The target is a DUF1311 domain-containing protein from Cyanobacteriota.

Target sequence: MQANSANSSSQSNPRSGAIDCSNPQTQQEMNQCAAQGYENADRELQAMYQQMQGQMSDNARSQLETAQKEWVEFRTAECHLEAKANEGGSMYPTVLYRCMERVTRDRMKQLQEQVNVKRQIVN

Starting nanobody, numbered sequentially along the chain: QVQLQESGGGLVQAGGSLRLSCAASGSTISNKPVGWYRQAPGKQREFVAISIGGYTNYAGSVKGRFTISRDNAKNTVYLQMNSLEPEDTAVYYCNVGSSFGMYWGQGTQVTVSA

Backbone model:
């Protein structure tokens, strides 16, 4: 029995990223660590995306915005599909967020290739 | 940084209904996972419902009785709880984004009496 569970109603401080994600021990910890991994990847993608937008013409920026909006919808649909086998279960958030991290990092690779292409990124 | 505020909890008779609200500020909830979790005394926090895009998923124990929804214009997440049972008694938490450990509300108590 985890005494930590008894203190959940007063958990105003503890969970701001203090979990050791090198070896999560419970399903709750696995869920939190998967979410952290996704958030880190999403934050990195947002930074790359914003930098790209700052270097583009208005027309190219508009096309990138459309592509990125549709890609976000793809990420959502793909990862719900991948997590479907865990529907209704405690593992669903872990599977969902690990997929979202992976798909996000794949997108970063795709955008990095576009950064290497001359006219879309920089002079 | 997202700030979350749950409301709508309270005491309700078995078989009754409650609607929980979770107002978010500091970031939009559009295109982010939003979810509800609950924790009864002496138990681990458990998953209740999650919504992302147009997709929803529910824990088996609440499927058919609870409905998660959101209003992106109001930046708010809802949990409609019907046919409440004493076993639903818990503190209910919402989260948004990297929701399972990074952005949680303070919780709202739901107590279902027999």
């Amino acid at each position: 029995m985890q005494a930590n569970s008894a203190n959940s109603s007063s958990q105003s401080n503890p969970r701001s990223g203090a979990i050791d994600c090198s070896n999560p021990q419970t399903q709750q910890e696995m869920n939190q660590c998967a979410a952290q991994g996704y958030e880190n990847a999403d934050r990195e993608l947002q930074a790359m995306y914003q930098q790209m937008q700052g270097q583009m013409s208005d027309n190219a920026r508009s096309q990138l915005e459309t592509a990125q909006k549709e890609w976000v919808e793809f990420r959502t649909a793909e990862c719900h599909l991948e997590a479907k086998a865990n529907e209704g279960g405690s593992m669903y958030p872990t599977v969902l967020y690990r997929c979202m991290e992976r798909v996000t990092r794949d997108r970063m690779k795709q955008l990095q290739e576009q950064v290497n292409v001359k006219r879309q990124i920089v002079n | 940084q997202v700030q979350l505020q749950e409301s709508g909890g309270g005491l309700v008779q078995a078989g009754g209904s409650l609607r929980l609200s979770c107002a978010a500020s500091g970031s939009t909830i559009s295109n982010k996972p939003v979810g509800w979790y609950r924790q009864a005394p002496g138990k681990q926090r458990e998953f209740v419902a999650i919504s992302i895009g147009g997709y929803t998923n529910y824990a088996g124990s609440v499927k058919g009785r609870f409905t998660i929804s959101r209003d992106n214009a109001k930046n708010t997440v809802y949990l409609q709880m019907n046919s409440l049972e004493p076993e639903d008694t818990a503190v209910y938490y919402c989260n948004v984004g990297s929701s399972f450990g990074m952005y949680w509300g303070q919780g709202t108590q739901v107590t279902v009496s027999a």

All structures and binding effects described here are computed predictions, not measurements.

How does predicted affinity change with G53E and G101N? The binder's Gly53 (CDR2) and Gly101 (CDR3) only graze the target's Thr76 and Gln32, respectively.

Result: Predicted affinity falls, and the variant cannot be placed reliably. Either site may lack room for a side chain.

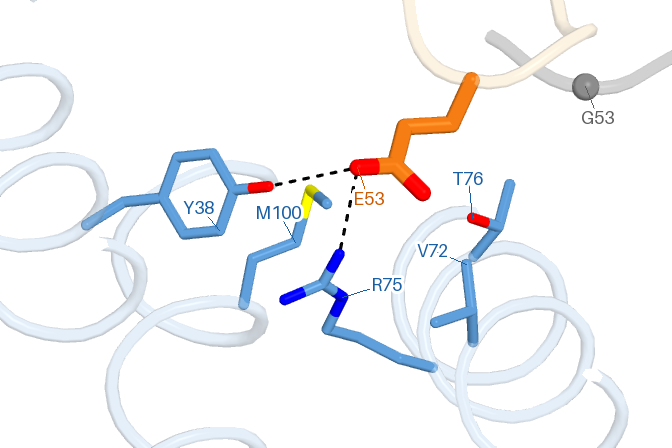
G53E near target Val72, Arg75 and Thr76, with the old side chain gray, the new one orange and target residues blue. Each close-up shows one of several predicted models, with close polar atoms joined by dashes; the text follows the consensus of the predictions, so the two can differ.

True or false: A59P with G101Y would outperform the parent sequence in predicted binding. Ala59 (CDR2) brushes target Gly88, and Gly101 brushes target Gln32.

Result: False, it would underperform, with no dependable binding geometry. Proline's rigidity or tyrosine's bulk could be responsible.

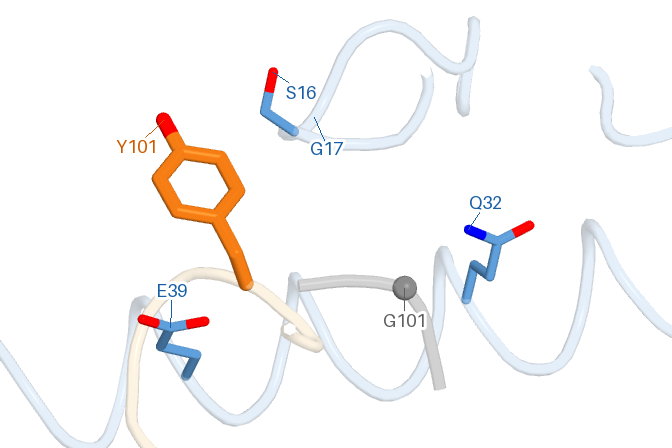
G101Y, overlaid on the parent's pose, with target Ser16, Gly17, Gln32 and Glu39.

Do Y55L and Y103S hurt or help predicted binding? Tyr55 (CDR2) rests on the target's helical Thr76, Ala77 and His80, while Tyr103 (CDR3) makes no lasting contact.

Result: They hurt, leaving the docking uncertain. Leucine may cover that helix less well than a flat ring, though Y103S could also contribute.

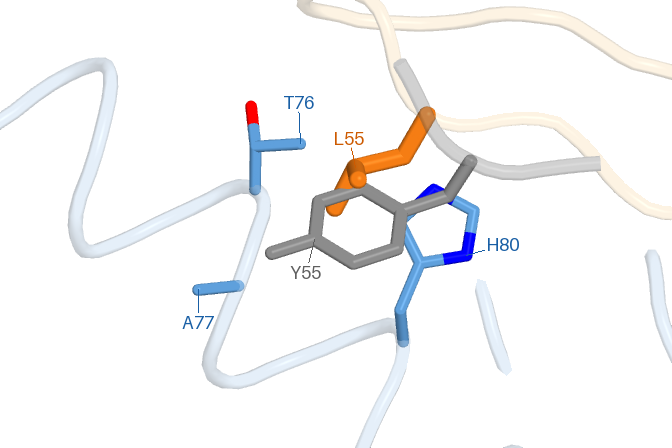
Y55L with target Thr76, Ala77 and His80.

Should I52Q and Y58E go into affinity maturation? In CDR2, Ile52 packs against target Thr76, His80 and Met100, and Tyr58 skims target Gly88.

Result: Yes; they seem to boost predicted binding greatly, and this variant becomes the parent sequence. Gln52 keeps the packing and adds hydrogen bonds to Thr76 and His80, while Glu58 still only skims Gly88. The binder shifts, bringing its Gln44 against target Thr26. An amide plausibly suits this partly polar patch, but neither edit is tested alone.

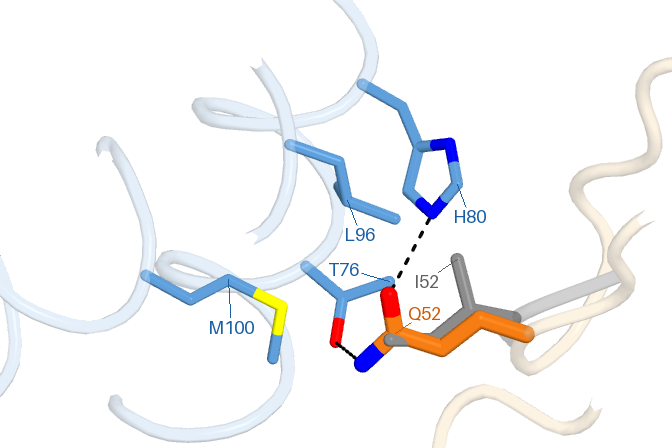
I52Q with target Thr76, His80, Leu96 and Met100.

What happens to predicted affinity with N31Y and G97R? Asn31 (CDR1) lies against target Val72, and the backbone of Gly97 (CDR3) hydrogen-bonds to target Tyr97.

Result: It falls steeply, and no trustworthy complex emerges. Either large side chain might crowd the interface.

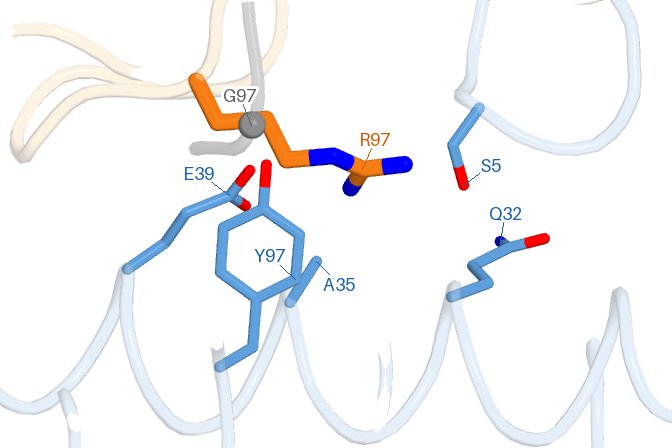
G97R with target Gln32, Ala35, Glu39 and Tyr97.

True or false: S98G would beat the parent sequence in predicted binding. Ser98 (CDR3) sits against the target's helical Glu39.

Result: True, and S98G is carried forward. The binder repositions, with Gly98 lightly touching target Ala35 and Tyr97. Such faint contacts do not explain the gain; glycine may let the loop settle more comfortably.

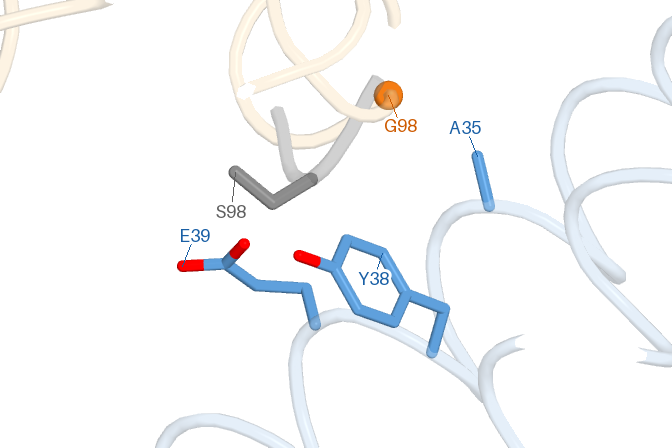
S98G with target Ala35, Tyr38 and Glu39.

Are N57Q and G98E predicted to hurt or help binding? Asn57 (CDR2) packs against target Glu87 and Tyr92 and hydrogen-bonds to the backbone of target Gly88. Gly98 grazes target Ala35 and Tyr97.

Result: They hurt badly, and the binder's placement becomes unreliable. Glutamine may be too long for the backbone bond, and Glu98 could be repelled by the target's nearby Glu39.

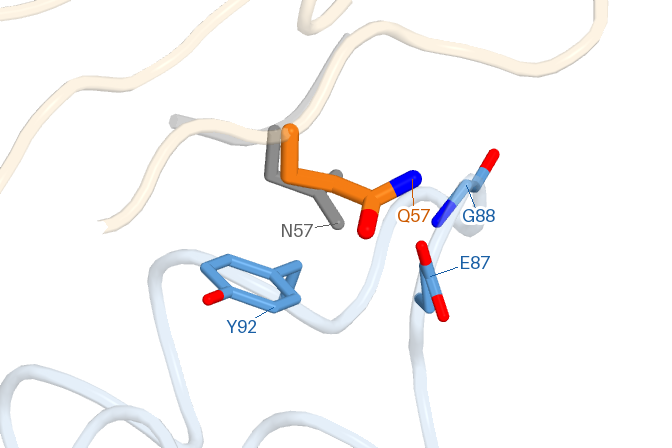
N57Q, overlaid on the parent's pose, with target Glu87, Gly88 and Tyr92.

Do P33Q and G101I belong in affinity maturation? Pro33 (CDR1) nestles against target Tyr97 and Met100, and Gly101 skims target Gln32.

Result: No; they seem to undermine predicted binding severely, leaving no credible docked structure. Replacing a compact, nonpolar ring with glutamine may spoil a hydrophobic fit, although Ile101 could share the blame.

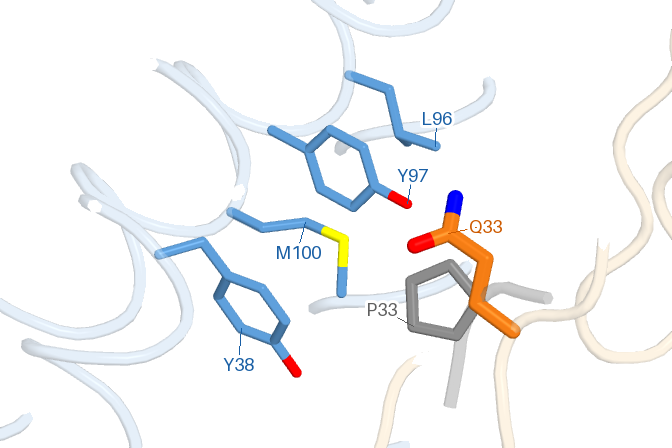
P33Q with target Tyr38, Leu96, Tyr97 and Met100.

How does predicted affinity respond to N31G and G101I? Asn31 leans on target Val72, and Gly101 brushes target Gln32.

Result: It falls. In a shifted pose, Gly31 just reaches target Thr76 and Ile101 just reaches target Gln36. The Val72 packing is lost, apparently with little in return.

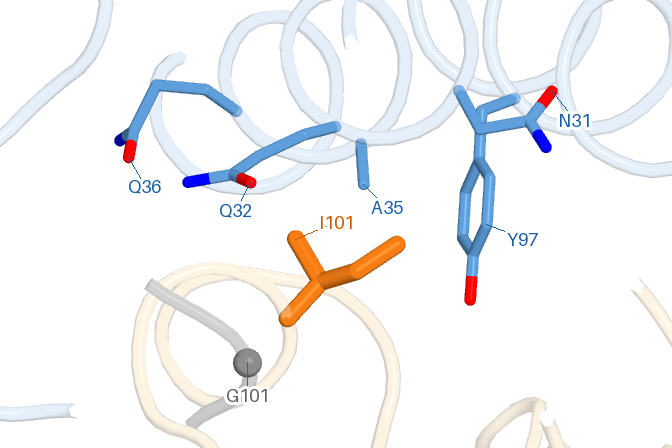
G101I with target Asn31, Gln32, Ala35 and Gln36.

True or false: K32Y would surpass the parent sequence in predicted binding. Lys32 (CDR1) has no persistent contact with the target.

Result: False, it would underperform. Tyr32 makes only glancing contact with target Tyr38 and Asp42, which does not explain the drop. Losing a positive charge near an acidic surface is one possibility.

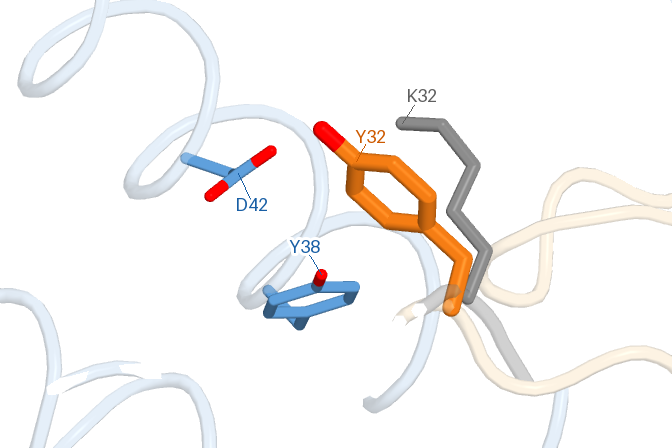
K32Y with target Tyr38 and Asp42.

Does I50R hurt or help modelled binding? Ile50 (CDR2) packs against the target's Tyr92 and Tyr97.

Result: It hurts greatly, and the complex can no longer be modelled with confidence. A long, charged side chain probably fits poorly where a compact hydrophobic one meets these aromatic rings.

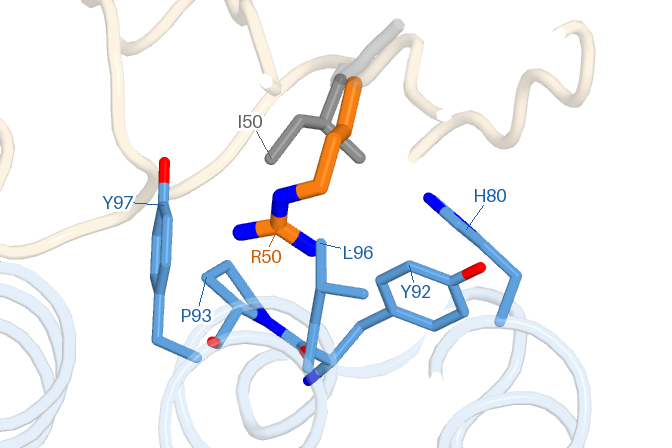
I50R, overlaid on the parent's pose, with target His80, Tyr92, Pro93 and Tyr97.

Should G97V and M102N advance to affinity maturation? In CDR3, Gly97 grazes target Tyr38 and Tyr97, and Met102 grazes target Asn13 and Gln36.

Result: Yes; they seem to strengthen predicted binding, and both join the parent sequence. Val97 packs against target Ala35, Tyr38, Glu39 and Tyr97, while Asn102 lightly touches Ala35 and Glu39. As the pose shifts, binder Ser99 settles against target Asp42 and Gln46, its backbone hydrogen-bonding to Asp42. Valine may fill a gap too small for arginine, though its share of the gain is not isolated.

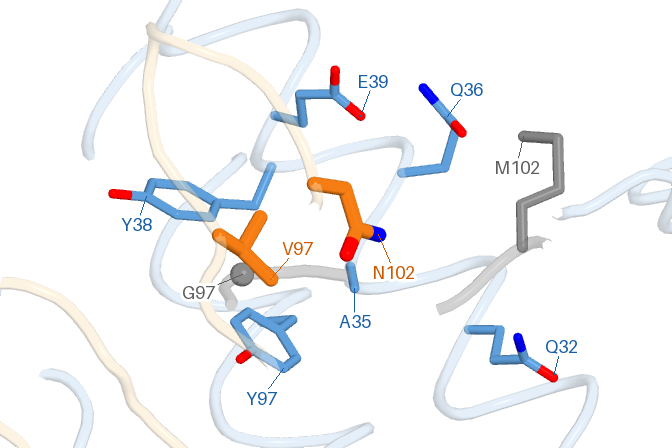
G97V and M102N with target Ala35, Tyr38, Glu39 and Tyr97.

What do E58D and G101Y do to predicted affinity? Glu58 skims target Gly88, and Gly101 now skims target Glu39.

Result: It drops sharply. Asp58 still skims Gly88, while Tyr101 packs against target Ser16 and Gly17 and the binder moves. Its Pro33 and Arg45 gain packing with target Glu39 and Pro14, respectively, and its Tyr37 hydrogen-bonds to target Asn31. However, Gln52 loses its Thr76 hydrogen bond and its packing on Thr76 and His80, which probably outweighs those additions.

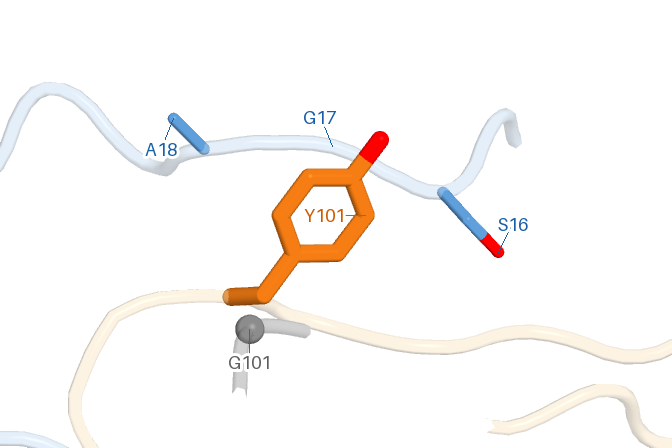
G101Y, with the parent overlaid on the variant's pose, beside target Ser16, Gly17 and Ala18.

True or false: P33D with G98R would outdo the parent sequence in predicted binding. Pro33 rests on target Tyr97, and Gly98 brushes target Tyr38, Glu39 and Asp42.

Result: False, it would fall far short, with no reliable docking. Aspartate may suit the aromatic contact poorly, and arginine may be too bulky despite the acidic neighbors.

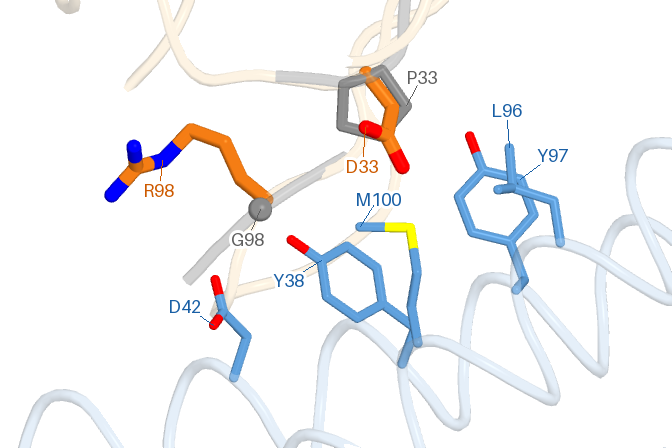
G98R and P33D, overlaid on the parent's pose, with target Tyr38, Asp42, Tyr97 and Met100.

Are A59P and G98L expected to hurt or help binding? Ala59 grazes target Gly88, and Gly98 grazes target Tyr38, Glu39 and Asp42.

Result: They hurt. Pro59 merely brushes target Gly88 and Gly89, and Leu98 brushes Glu39. Binder Gly101 gains a backbone hydrogen bond to Glu39, but Ser99 loses its own to Asp42, suggesting that a side chain at 98 may disturb the loop.

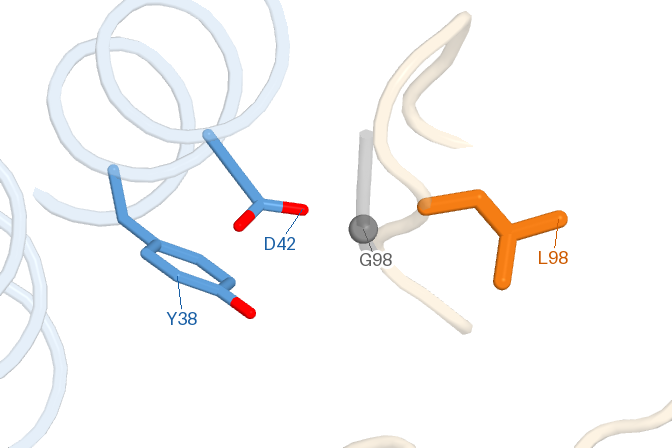
G98L with target Tyr38 and Asp42.

Should N31L and Y55V enter affinity maturation? Asn31 now only skims target Val72, while Tyr55 covers target Thr76, Ala77 and His80.

Result: No; they seem to weaken predicted binding. Leu31 finds no stable partner, and Val55 retains only His80. As with leucine earlier, a smaller side chain at 55 probably covers too little of the helix.

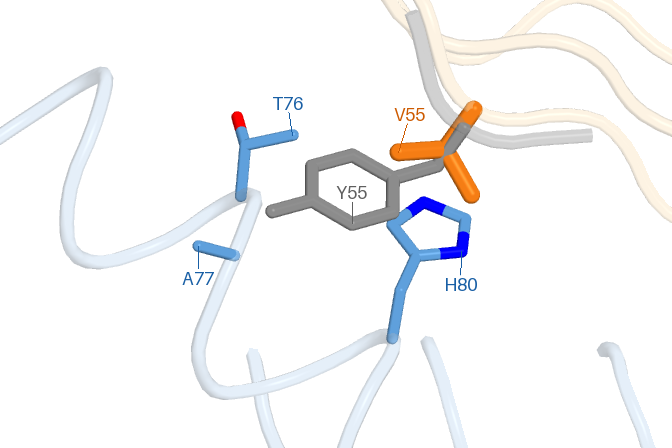
Y55V with target Thr76, Ala77 and His80.

The best design overall carries I52Q, Y58E, G97V, S98G and M102N. It is predicted to bind far better than the starting nanobody, with a confidently modelled interface.

Final sequence: QVQLQESGGGLVQAGGSLRLSCAASGSTISNKPVGWYRQAPGKQREFVAISQGGYTNEAGSVKGRFTISRDNAKNTVYLQMNSLEPEDTAVYYCNVVGSFGNYWGQGTQVTVSA

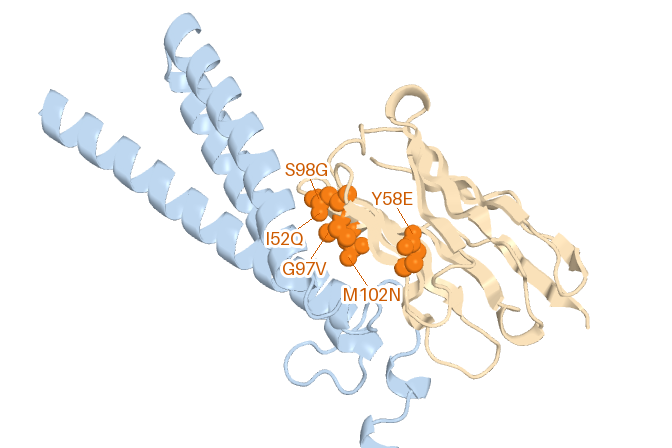
The whole final complex, with the target pale blue, the binder pale orange and side chains that differ from the start as orange spheres.

What does this target want from a binder? The predictions favor compact nonpolar residues against its Tyr92 and Tyr97, supplied by Ile50 and Pro33, with framework Phe47 on target Pro93. Around target Thr76 and His80, they favor a hydrogen-bonding amide at 52 and an aromatic ring at 55. The target's Glu87–Gly88 loop is held by hydrogen bonds from Asn57 and the Gly60 backbone, plus a salt bridge from Lys63, while binder Arg45 rests on target Gln28. In CDR3, they favor a small branched hydrophobe at 97, glycine at 98, and the Ser99 backbone within reach of target Asp42.

The predictions argue against arginine at 50 and tyrosine at 32, each tested alone. Less certainly, because the edits came in pairs, they disfavor polar replacements for Pro33, smaller side chains at 55, proline at 59, arginine at 97, and replacing Asn31, Gly98 or Gly101.